An antibody Fv against an Actinomadura lipoyl domain

The binder covered a patch of strands and loops on a lipoyl domain-containing protein from Actinomadura. Valines, leucines and prolines made up much of this surface, with charged and polar side chains around them.

Target sequence: MESALVPLVVPQLGTAMDEVAVSRWLVQVGDAVRRGDPVVEIEAAKATSELEAPVDGVVTAIHVAEDAEIEVGQLLAEFEDRS

Starting design: VH: QVQLPESGPRLVKPSETLSLTCSVSGESVSSSHYAWTWIRQHPGKGLEWIGNIFASEMTFYSPSLKTRLTISIDTSKNQFYLRLNSATAADTAVYYCARIKFVRAEGPGISYKMDVWGQGTTVTVSS VL: DIVMTQSPLSLPVTPGEPASISCRSSQSLLSGGGSSTLDWYLQKPGQSPQLLIYLVSKRASGVPDRFSGSGSGTYFTLKISRVEAEDVGVYYCMQSILVFPTFGQGTKVEIK

Predicted starting complex, target first:
């Protein structure tokens, strides 16, 4: 069985991505997830977005605290692909 | 033996779209283990990153190019593409595709490396 | 944007002598766990770039042990303990702390 290291990164959510922050984490390290599960809420401008698990697998690391300011392309979390 | 040959027209007229294909063999473009990237090199200059595409088809583009740039994947052909609209002479370069491998850092963290590169294709934008 | 600045930009060398190239980033390249996300690539004359070093100090497959990388945070060094004729080319550092990589300007290593 081969596992893969898969990152979750801040996507481009619109035309302006100034002042983007993690609102809250919906998972913790060690949690099992399925592709498409919401894992983190981020706040950009006045809107909140949920980012989804990129694979079926396990959360292996979270790199950014709640309320931390973040930018497009920044690493948020790591997953081990268990598909 | 992953290979990433680039292909496309070598001469592009100003204002036309520069379109290139990276044909991937030995690895699936849809593998979650990798992402895919375009890099270019102007004559006599250094390397310039153009953009990335992930297996999820999420894209990240160089800020200087993003208004003209599209990168896409076709999993049935195992290829990914570069389209750069409204070409000018400033887009004359050697274009490379490369594979990004995600690697675990010694502490918690991910880095990535461009571990396989295509041979490069020269595109000239000229009348 | 993270700016990568290499020094020197041109490095004439004598075979058998050591060589050293520095790379400085405008921002810390420490990931959340304290590892820095810095690669080195070599482009030999007439060839595409090839990975040389990743994660500051890890040699890619097939890279001779005369190449070593070091550094942390904002300052990094590539060393060649004894330059060989096959080592000529342009060396680039690249940061990968964000998915928006940036390359240094390159250091041209050539036989004098």
């Amino acid at each position: 069985m081969e596992s893969a290291l898969v990152p979750l990164v801040v996507p481009q959510l619109g035309t302006a991505m100034d002042e983007v922050a993690v609102s809250r984490w919906l998972v913790q390290v060690g949690d099992a997830v399925r592709r498409g599960d919401p894992v983190v809420e981020i706040e950009a401008a006045k809107a909140t977005s949920e980012l989804e698990a990129p694979v079926d697998g396990v959360v292996t690391a979270i790199h950014v605290a709640e309320d931390a300011e973040i930018e497009v392309g920044q690493l948020l979390a790591e997953f081990e692909d268990r598909s | 033996q992953v290979q990433l040959p680039e292909s496309g027209p070598r001469l592009v007229k100003p204002s036309e779209t520069l379109s290139l294909t990276c044909s991937v063999s030995g690895e699936s473009v849809s593998s979650s283990h990798y992402a895919w990237t375009w890099i270019r090199q102007h004559p006599g200059k250094g390397l310039e990153w153009i953009g990335n595409i992930f297996a999820s088809e999420m894209t990240f583009y160089s800020p200087s190019l993003k208004t003209r740039l599209t990168i896409s994947i076709d999993t049935s052909k195992n290829q990914f593409y570069l389209r750069l609209n409204s070409a000018t002479a400033a887009d004359t370069a050697v274009y490379y595709c490369a594979r990004i491998k995600f690697v675990r850092a010694e502490g918690p963290g991910i880095s990535y490396k461009m571990d396989v590169w295509g041979q490069g294709t020269t595109v000239t934008v000229s009348s | 944007d993270i700016v990568m600045t290499q020094s020197p930009l041109s490095l004439p060398v004598t075979p058998g002598e050591p060589a050293s190239i520095s790379c400085r980033s405008s921002q810390s390249l420490l990931s959340g766990g304290g590892s820095s996300t810095l690669d080195w690539y070599l482009q030999k004359p007439g060839q595409s770039p090839q990975l040389l070093i990743y994660l500051v100090s890890k040699r890619a497959s097939g890279v001779p042990d005369r190449f070593s990388g070091s550094g942390s945070g904002t300052y990094f060094t590539l060393k060649i303990s004894r330059v060989e004729a096959e080592d000529v080319g342009v060396y680039y550092c690249m940061q990968s702390i964000l998915v928006f990589p940036t390359f240094g300007q390159g250091t041209k290593v050539e036989i004098k």

Structures and outcomes alike were computed, not measured, with each effect judged by comparing predicted interfaces. Numbering runs sequentially along each chain. Binder residues are labelled heavy-chain or light-chain, and all others belong to the target. Each round altered the best design so far, called the parent.

Round 1. The substitution was light-chain G32→L, in CDR-L1, where the glycine had no lasting contact with the target. In the modelled complex, the variant bound about as favorably as the parent, which was kept. The leucine reached target H63, but this added contact apparently counted for little.

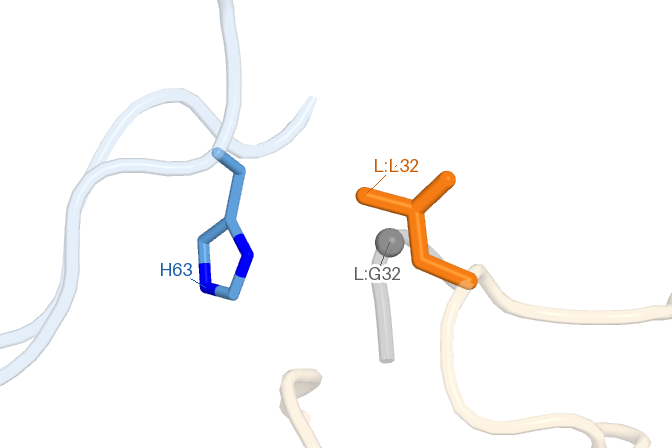
Light-chain G32→L beside target H63, with the old side chain gray, the new one orange and target residues blue. Throughout, dashed lines are the polar contacts of just the one model drawn; a bond that most other predictions lack is treated as absent in the text.

Round 2. Heavy-chain S32→A, H33→K and S56→N were combined with light-chain G32→L. In CDR-H1, the serine had hydrogen-bonded to target D81 and the histidine had rested against A4; the other two residues had no steady contacts. Predicted binding went up, and all four substitutions passed into a new parent. The alanine settled against target V6 and V55, the lysine stayed on A4, the asparagine grazed R35 and the leucine grazed H63. Light-chain V99 lost its contact with target V9. Trading an exposed hydrogen bond for nonpolar packing may have helped, but this round could not apportion the credit.

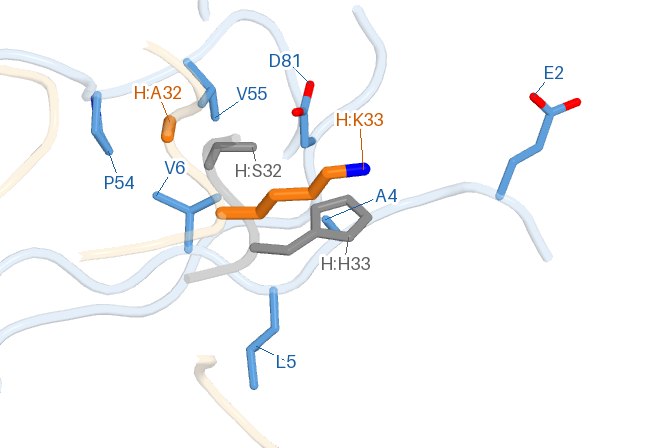
Heavy-chain S32→A and H33→K, with nearby target residues including A4, V6, V55 and D81.

Round 3. Heavy-chain I110→F changed a CDR-H3 residue that had nestled among target L5, P7, L75 and E78. As a binder, the variant was predicted to be inferior to the parent, and it was dropped. The phenylalanine kept the three nonpolar partners but lost E78, while heavy-chain K101 gained a salt bridge with target E2. A flat ring probably fitted this spot less well than a compact, branched side chain.

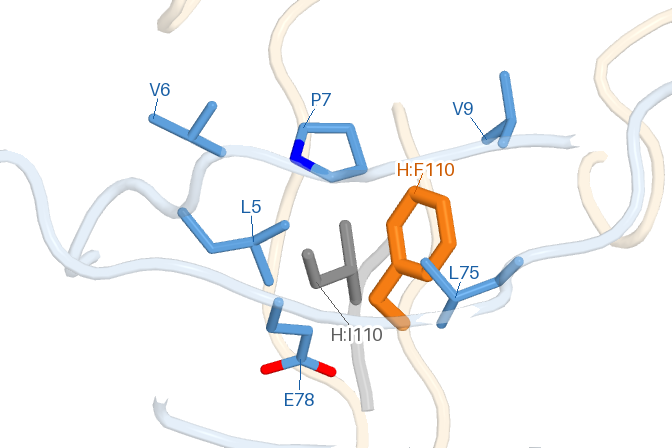
Heavy-chain I110→F among target residues including L5, P7, L75 and E78.

Round 4. Heavy-chain A32→W was paired with heavy-chain R104→M. The alanine had touched target V6 and V55, while the CDR-H3 arginine had lain along L5 and formed a salt bridge with E78. The modelled variant bound far less favorably than the parent and was discarded. It could not be placed reliably on the target, so its contacts were unknown. Tryptophan may have been too bulky for the alanine's site, and methionine could not supply the arginine's charge; either or both could have been responsible.

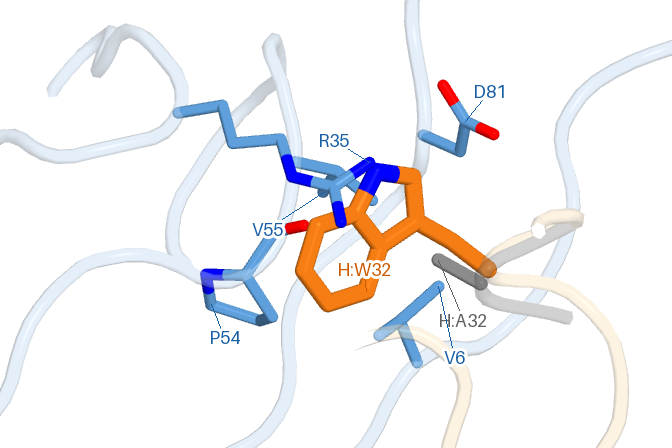
Heavy-chain A32→W laid onto the parent's pose, near target V6, R35, P54, V55 and D81.

Round 5. Light-chain F100→M replaced a CDR-L3 ring that had leaned on target V72. Predicted binding stayed about level, and the parent remained. Methionine held the same contact. Elsewhere, heavy-chain F54 closed on target V9, light-chain L32 on H63 and light-chain L98 on E71, without net benefit. A sizeable nonpolar side chain seemed sufficient beside V72, aromatic or not.

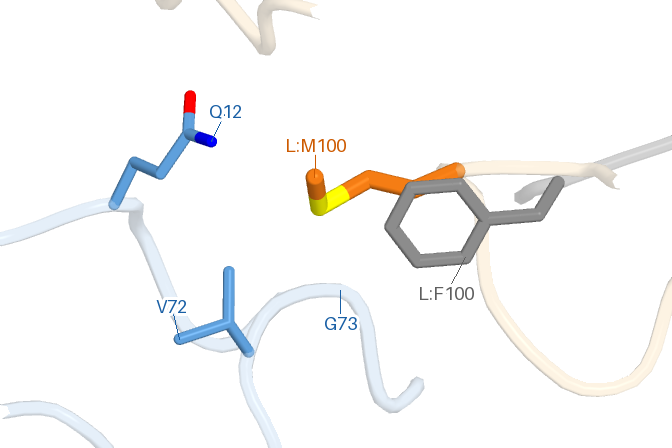
Light-chain F100→M near target Q12, V72 and G73.

Round 6. Heavy-chain F54→V, in CDR-H2, came with heavy-chain I110→K. The phenylalanine had brushed target P7 and V9, and the isoleucine had sat against L5, P7, L75 and E78. The pair was predicted to make a far poorer binder than the parent and was rejected. No dependable binding arrangement emerged. Lysine would have brought a charge into a mostly nonpolar site, and valine would have had less reach than phenylalanine, but their effects were not separated.

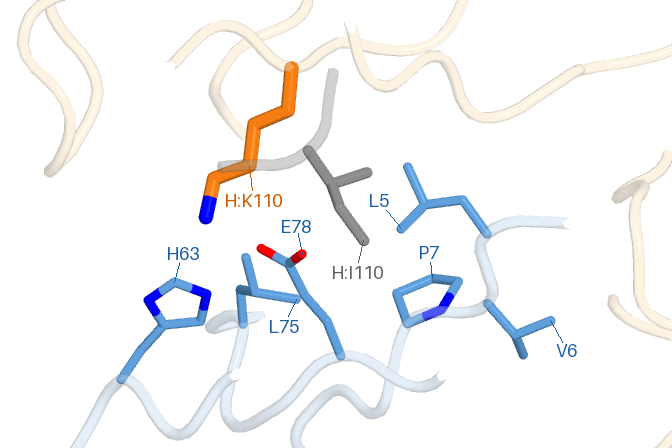
Heavy-chain I110→K laid onto the parent's pose, with target residues including L5, P7, L75 and E78.

Round 7. Heavy-chain A55→S and M58→I both fell in CDR-H2. The alanine had only skimmed target R35, and the methionine had rested on P11. In the computed complex, the variant bound more favorably than the parent and replaced it. The serine formed a hydrogen bond with R35 involving the backbone, the isoleucine kept P11, and light-chain L32 met target H63 more closely. The added bond and a less flexible side chain against the proline were both plausible contributors, though neither substitution was tested alone.

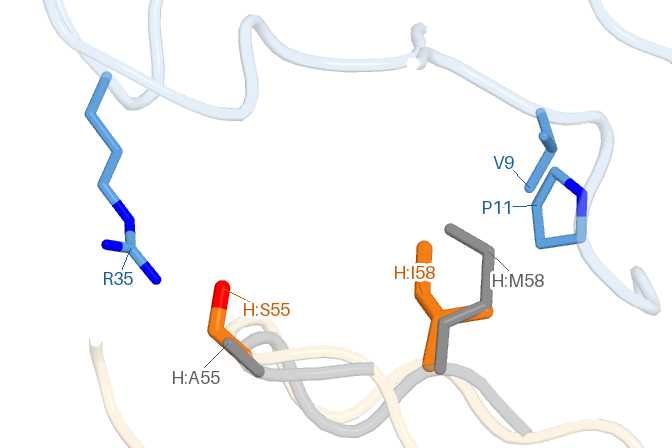
Heavy-chain M58→I and A55→S with target V9, P11 and R35.

Round 8. Heavy-chain K33→W, V103→Y and G109→Y were combined with light-chain L32→S. The lysine had contacted target A4 and the leucine H63, while the valine and glycine, both in CDR-H3, had grazed L5 and E78 respectively. Predicted binding went down, and none was kept. The tryptophan spread over target A4, L5, V6 and D81, but the tyrosines made only glancing contacts, the first along E2 to L5 and the second with L75. The serine lost H63. Heavy-chain F102 gained a backbone hydrogen bond with target L5, while heavy-chain I110 slipped off E78. The large rings may have disturbed the seating of CDR-H3, although no single substitution could be blamed.

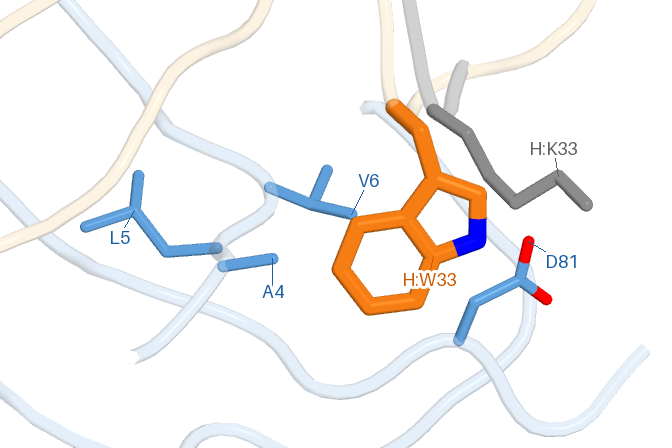
Heavy-chain K33→W against target A4, L5, V6 and D81.

Round 9. Light-chain S36→T altered a CDR-L1 residue with no steady target partner. For binding, the variant was predicted to be on par with the parent, which stood. The threonine also stayed clear of the target, so its extra methyl group presumably had nothing to engage. Light-chain L32 lost target H63 at no evident cost.

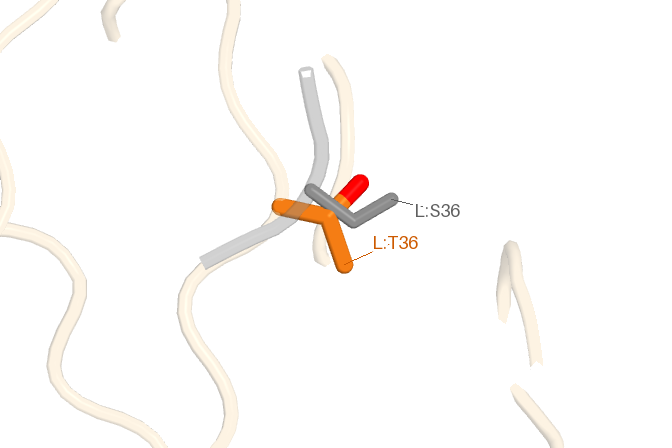
Light-chain S36→T, with no target residue close enough to be drawn.

Round 10. Heavy-chain S55→D was paired with light-chain F100→H. The serine had been hydrogen-bonded to target R35, and the phenylalanine had covered V72. The modelled variant bound far less favorably than the parent and was set aside. The aspartate formed a salt bridge with R35, but heavy-chain S30 lost its own hydrogen bond to that residue. The histidine made no lasting contact, and light-chain L32 left target H63. A polar ring probably suited V72 poorly, though the aspartate may also have done harm by rearranging the contacts around R35.

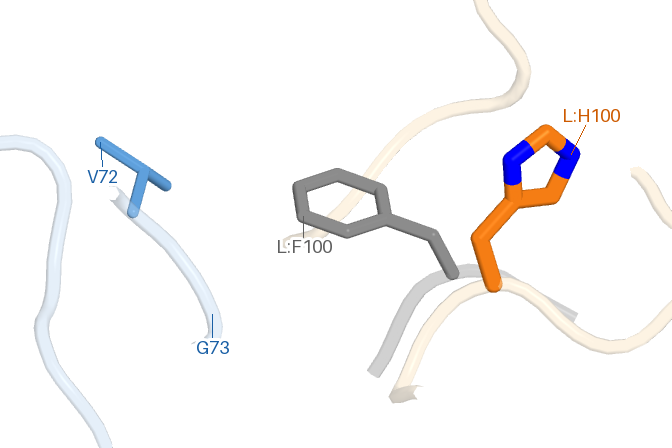
Light-chain F100→H near target V72 and G73.

Round 11. Heavy-chain S30→T changed the CDR-H1 residue that shared a backbone hydrogen bond with target R35. Predicted binding stayed roughly where it was, as did the parent. Threonine preserved the bond, which was apparently indifferent to an added methyl group.

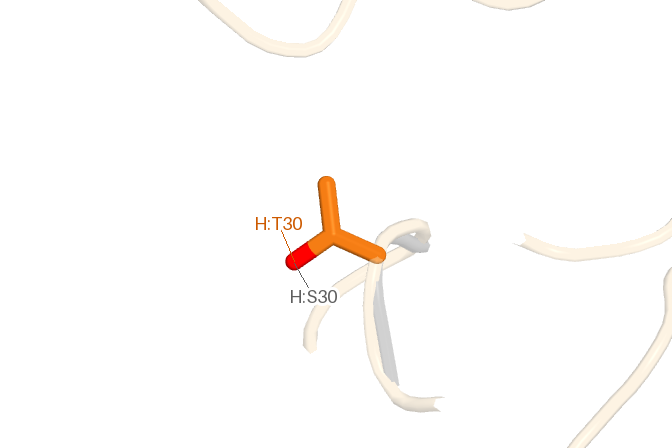
Heavy-chain S30→T, shown without target residues because none was near enough to draw.

Round 12. Heavy-chain A32→S restored the starting residue where alanine had touched target V6 and V55. The reversion was predicted to leave the binder inferior to the parent, so alanine stayed. Serine recovered the hydrogen bond to target D81 and kept V55, but lost V6; heavy-chain G109 also gained a backbone hydrogen bond to target E78. Nonpolar packing here seemed worth more than these bonds, for which water could compete. This single substitution suggested that the alanine had supplied at least part of the gain in round 2.

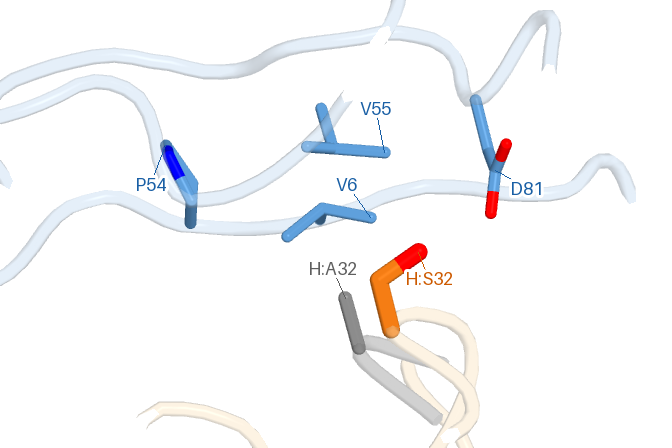
Heavy-chain A32→S among target V6, P54, V55 and D81.

Round 13. Heavy-chain N56→E and R104→N were combined with light-chain L98→S and F100→T. The asparagine had brushed target R35, and the arginine had contacted L5 and paired with E78. In CDR-L3, the leucine had skimmed target G73 and Q74, and the phenylalanine had lain on V72. In the model, the variant bound far less favorably than the parent and was abandoned. Its position on the target was too uncertain to assign contacts. Removing a salt bridge and two nonpolar side chains together probably weakened both CDR3 loops' hold, but the individual costs were unknown.

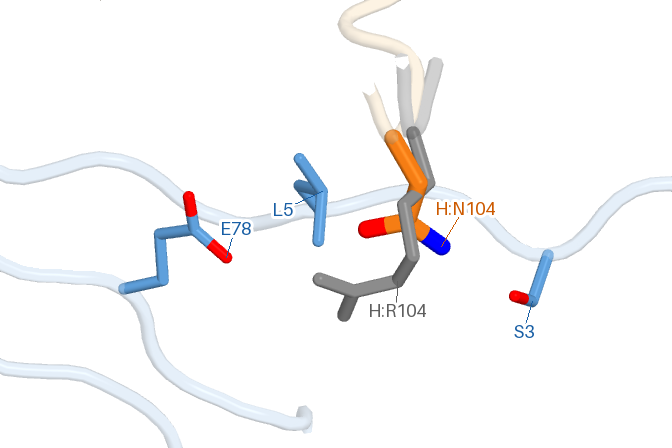
Heavy-chain R104→N near target S3, L5 and E78.

Round 14. Light-chain V99→Y enlarged a CDR-L3 residue that, in this parent, touched target V9 and G73. Predicted binding rose, and the variant became the parent. Tyrosine had the same two partners, and light-chain L32 lost target H63, so the contacts alone did not explain the gain. Since glycine has no side chain, the ring may have found room to cover the surface at G73 more fully.

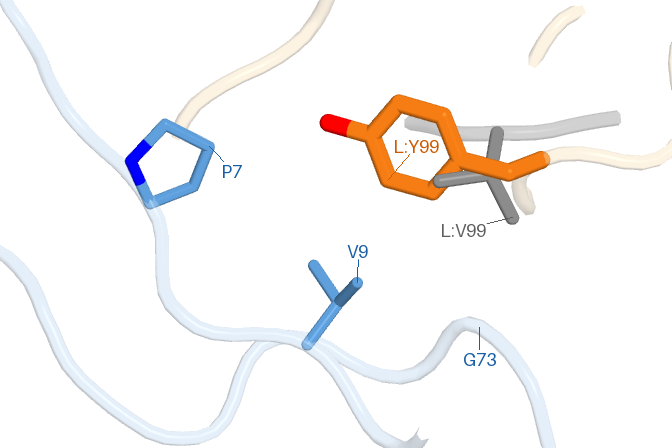
Light-chain V99→Y beside target P7, V9 and G73.

Round 15. Heavy-chain I100→A and P108→S both lay in CDR-H3. The isoleucine had no steady target contact, and the proline had grazed H63 and E78. The pair was predicted to make the binder far inferior to the parent and was not kept. Neither new residue held the target, and the binder shifted. Heavy-chain V103 and K113 engaged target E2, and heavy-chain R104 formed a backbone hydrogen bond with S3. Meanwhile, heavy-chain S30 lost target R35, and heavy-chain A32 lost V6 and V55. Either substitution might have changed the loop's shape, by removing internal packing or proline's rigidity.

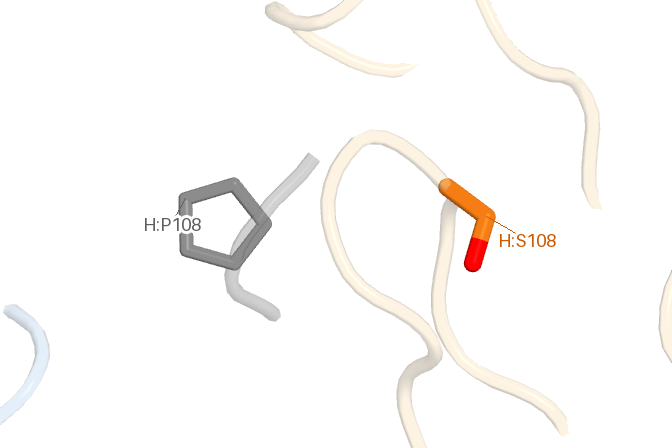
Heavy-chain P108→S with the parent laid onto the new pose and no target residue close enough to be drawn.

Round 16. Heavy-chain P108→S was made alone, again replacing the proline that had grazed target H63 and E78. The modelled variant bound about as favorably as the parent, which was retained. Serine lightly touched target H63, L75 and E78, while heavy-chain A32 lost target V55 and heavy-chain I110 lost P7. The proline thus appeared dispensable. The loss in round 15 pointed to heavy-chain I100→A, alone or in combination, suggesting that the isoleucine supported CDR-H3 from within.

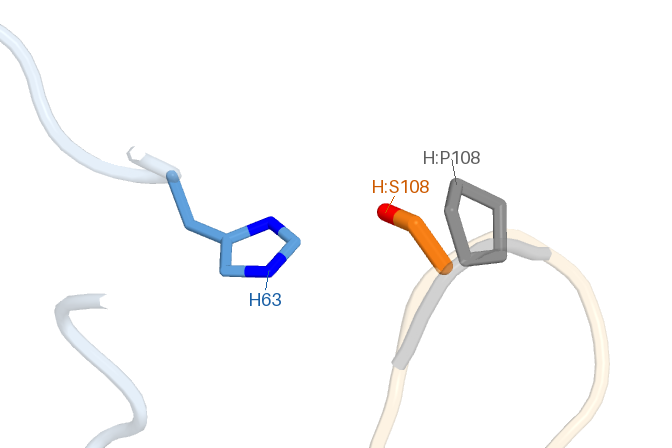
Heavy-chain P108→S near target H63.

The best design overall came from round 14. It carried heavy-chain S32→A, H33→K, A55→S, S56→N and M58→I, with light-chain G32→L and V99→Y. It was predicted to bind far better than the starting design, through a confidently modelled interface.

Final design: VH: QVQLPESGPRLVKPSETLSLTCSVSGESVSSAKYAWTWIRQHPGKGLEWIGNIFSNEITFYSPSLKTRLTISIDTSKNQFYLRLNSATAADTAVYYCARIKFVRAEGPGISYKMDVWGQGTTVTVSS VL: DIVMTQSPLSLPVTPGEPASISCRSSQSLLSLGGSSTLDWYLQKPGQSPQLLIYLVSKRASGVPDRFSGSGSGTYFTLKISRVEAEDVGVYYCMQSILYFPTFGQGTKVEIK

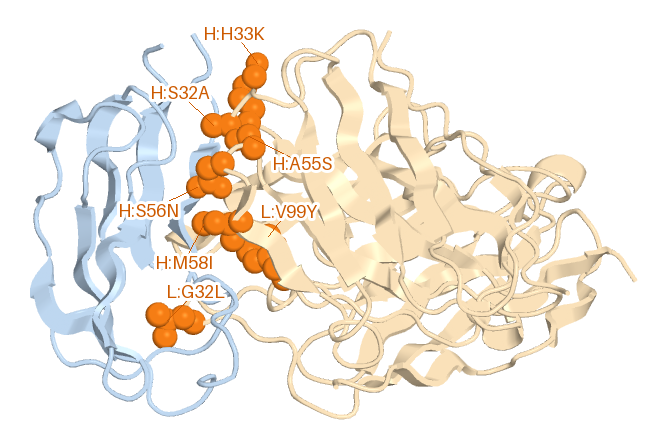
The whole final complex, with the target pale blue, the binder pale orange and side chains that differ from the start as orange spheres.

For this target, the predictions favored well-fitted nonpolar side chains. Heavy-chain position 110 preferred isoleucine to phenylalanine against target L5, P7, L75 and E78, and heavy-chain position 32 preferred alanine to serine beside V6 and V55. Light-chain position 99 favored tyrosine over valine at target V9 and G73, while light-chain position 100 accepted phenylalanine or methionine at V72. Heavy-chain F54, I58, F60 and F102 completed the cover over target P7, V9, P11, V72 and G73, although their individual worth was not isolated.

Among polar contacts, the favored design kept heavy-chain R104 paired with target E78 and small hydroxyl-bearing residues at heavy-chain positions 30 and 55, by target R35. Contact with target H63 appeared optional. The predictions argued for keeping heavy-chain I100, despite its lack of a target partner. On the evidence of combined substitutions only, they also argued against crowding CDR-H1 and CDR-H3 with large rings, removing the charge of heavy-chain R104, or placing polar side chains at heavy-chain position 110 or light-chain position 100.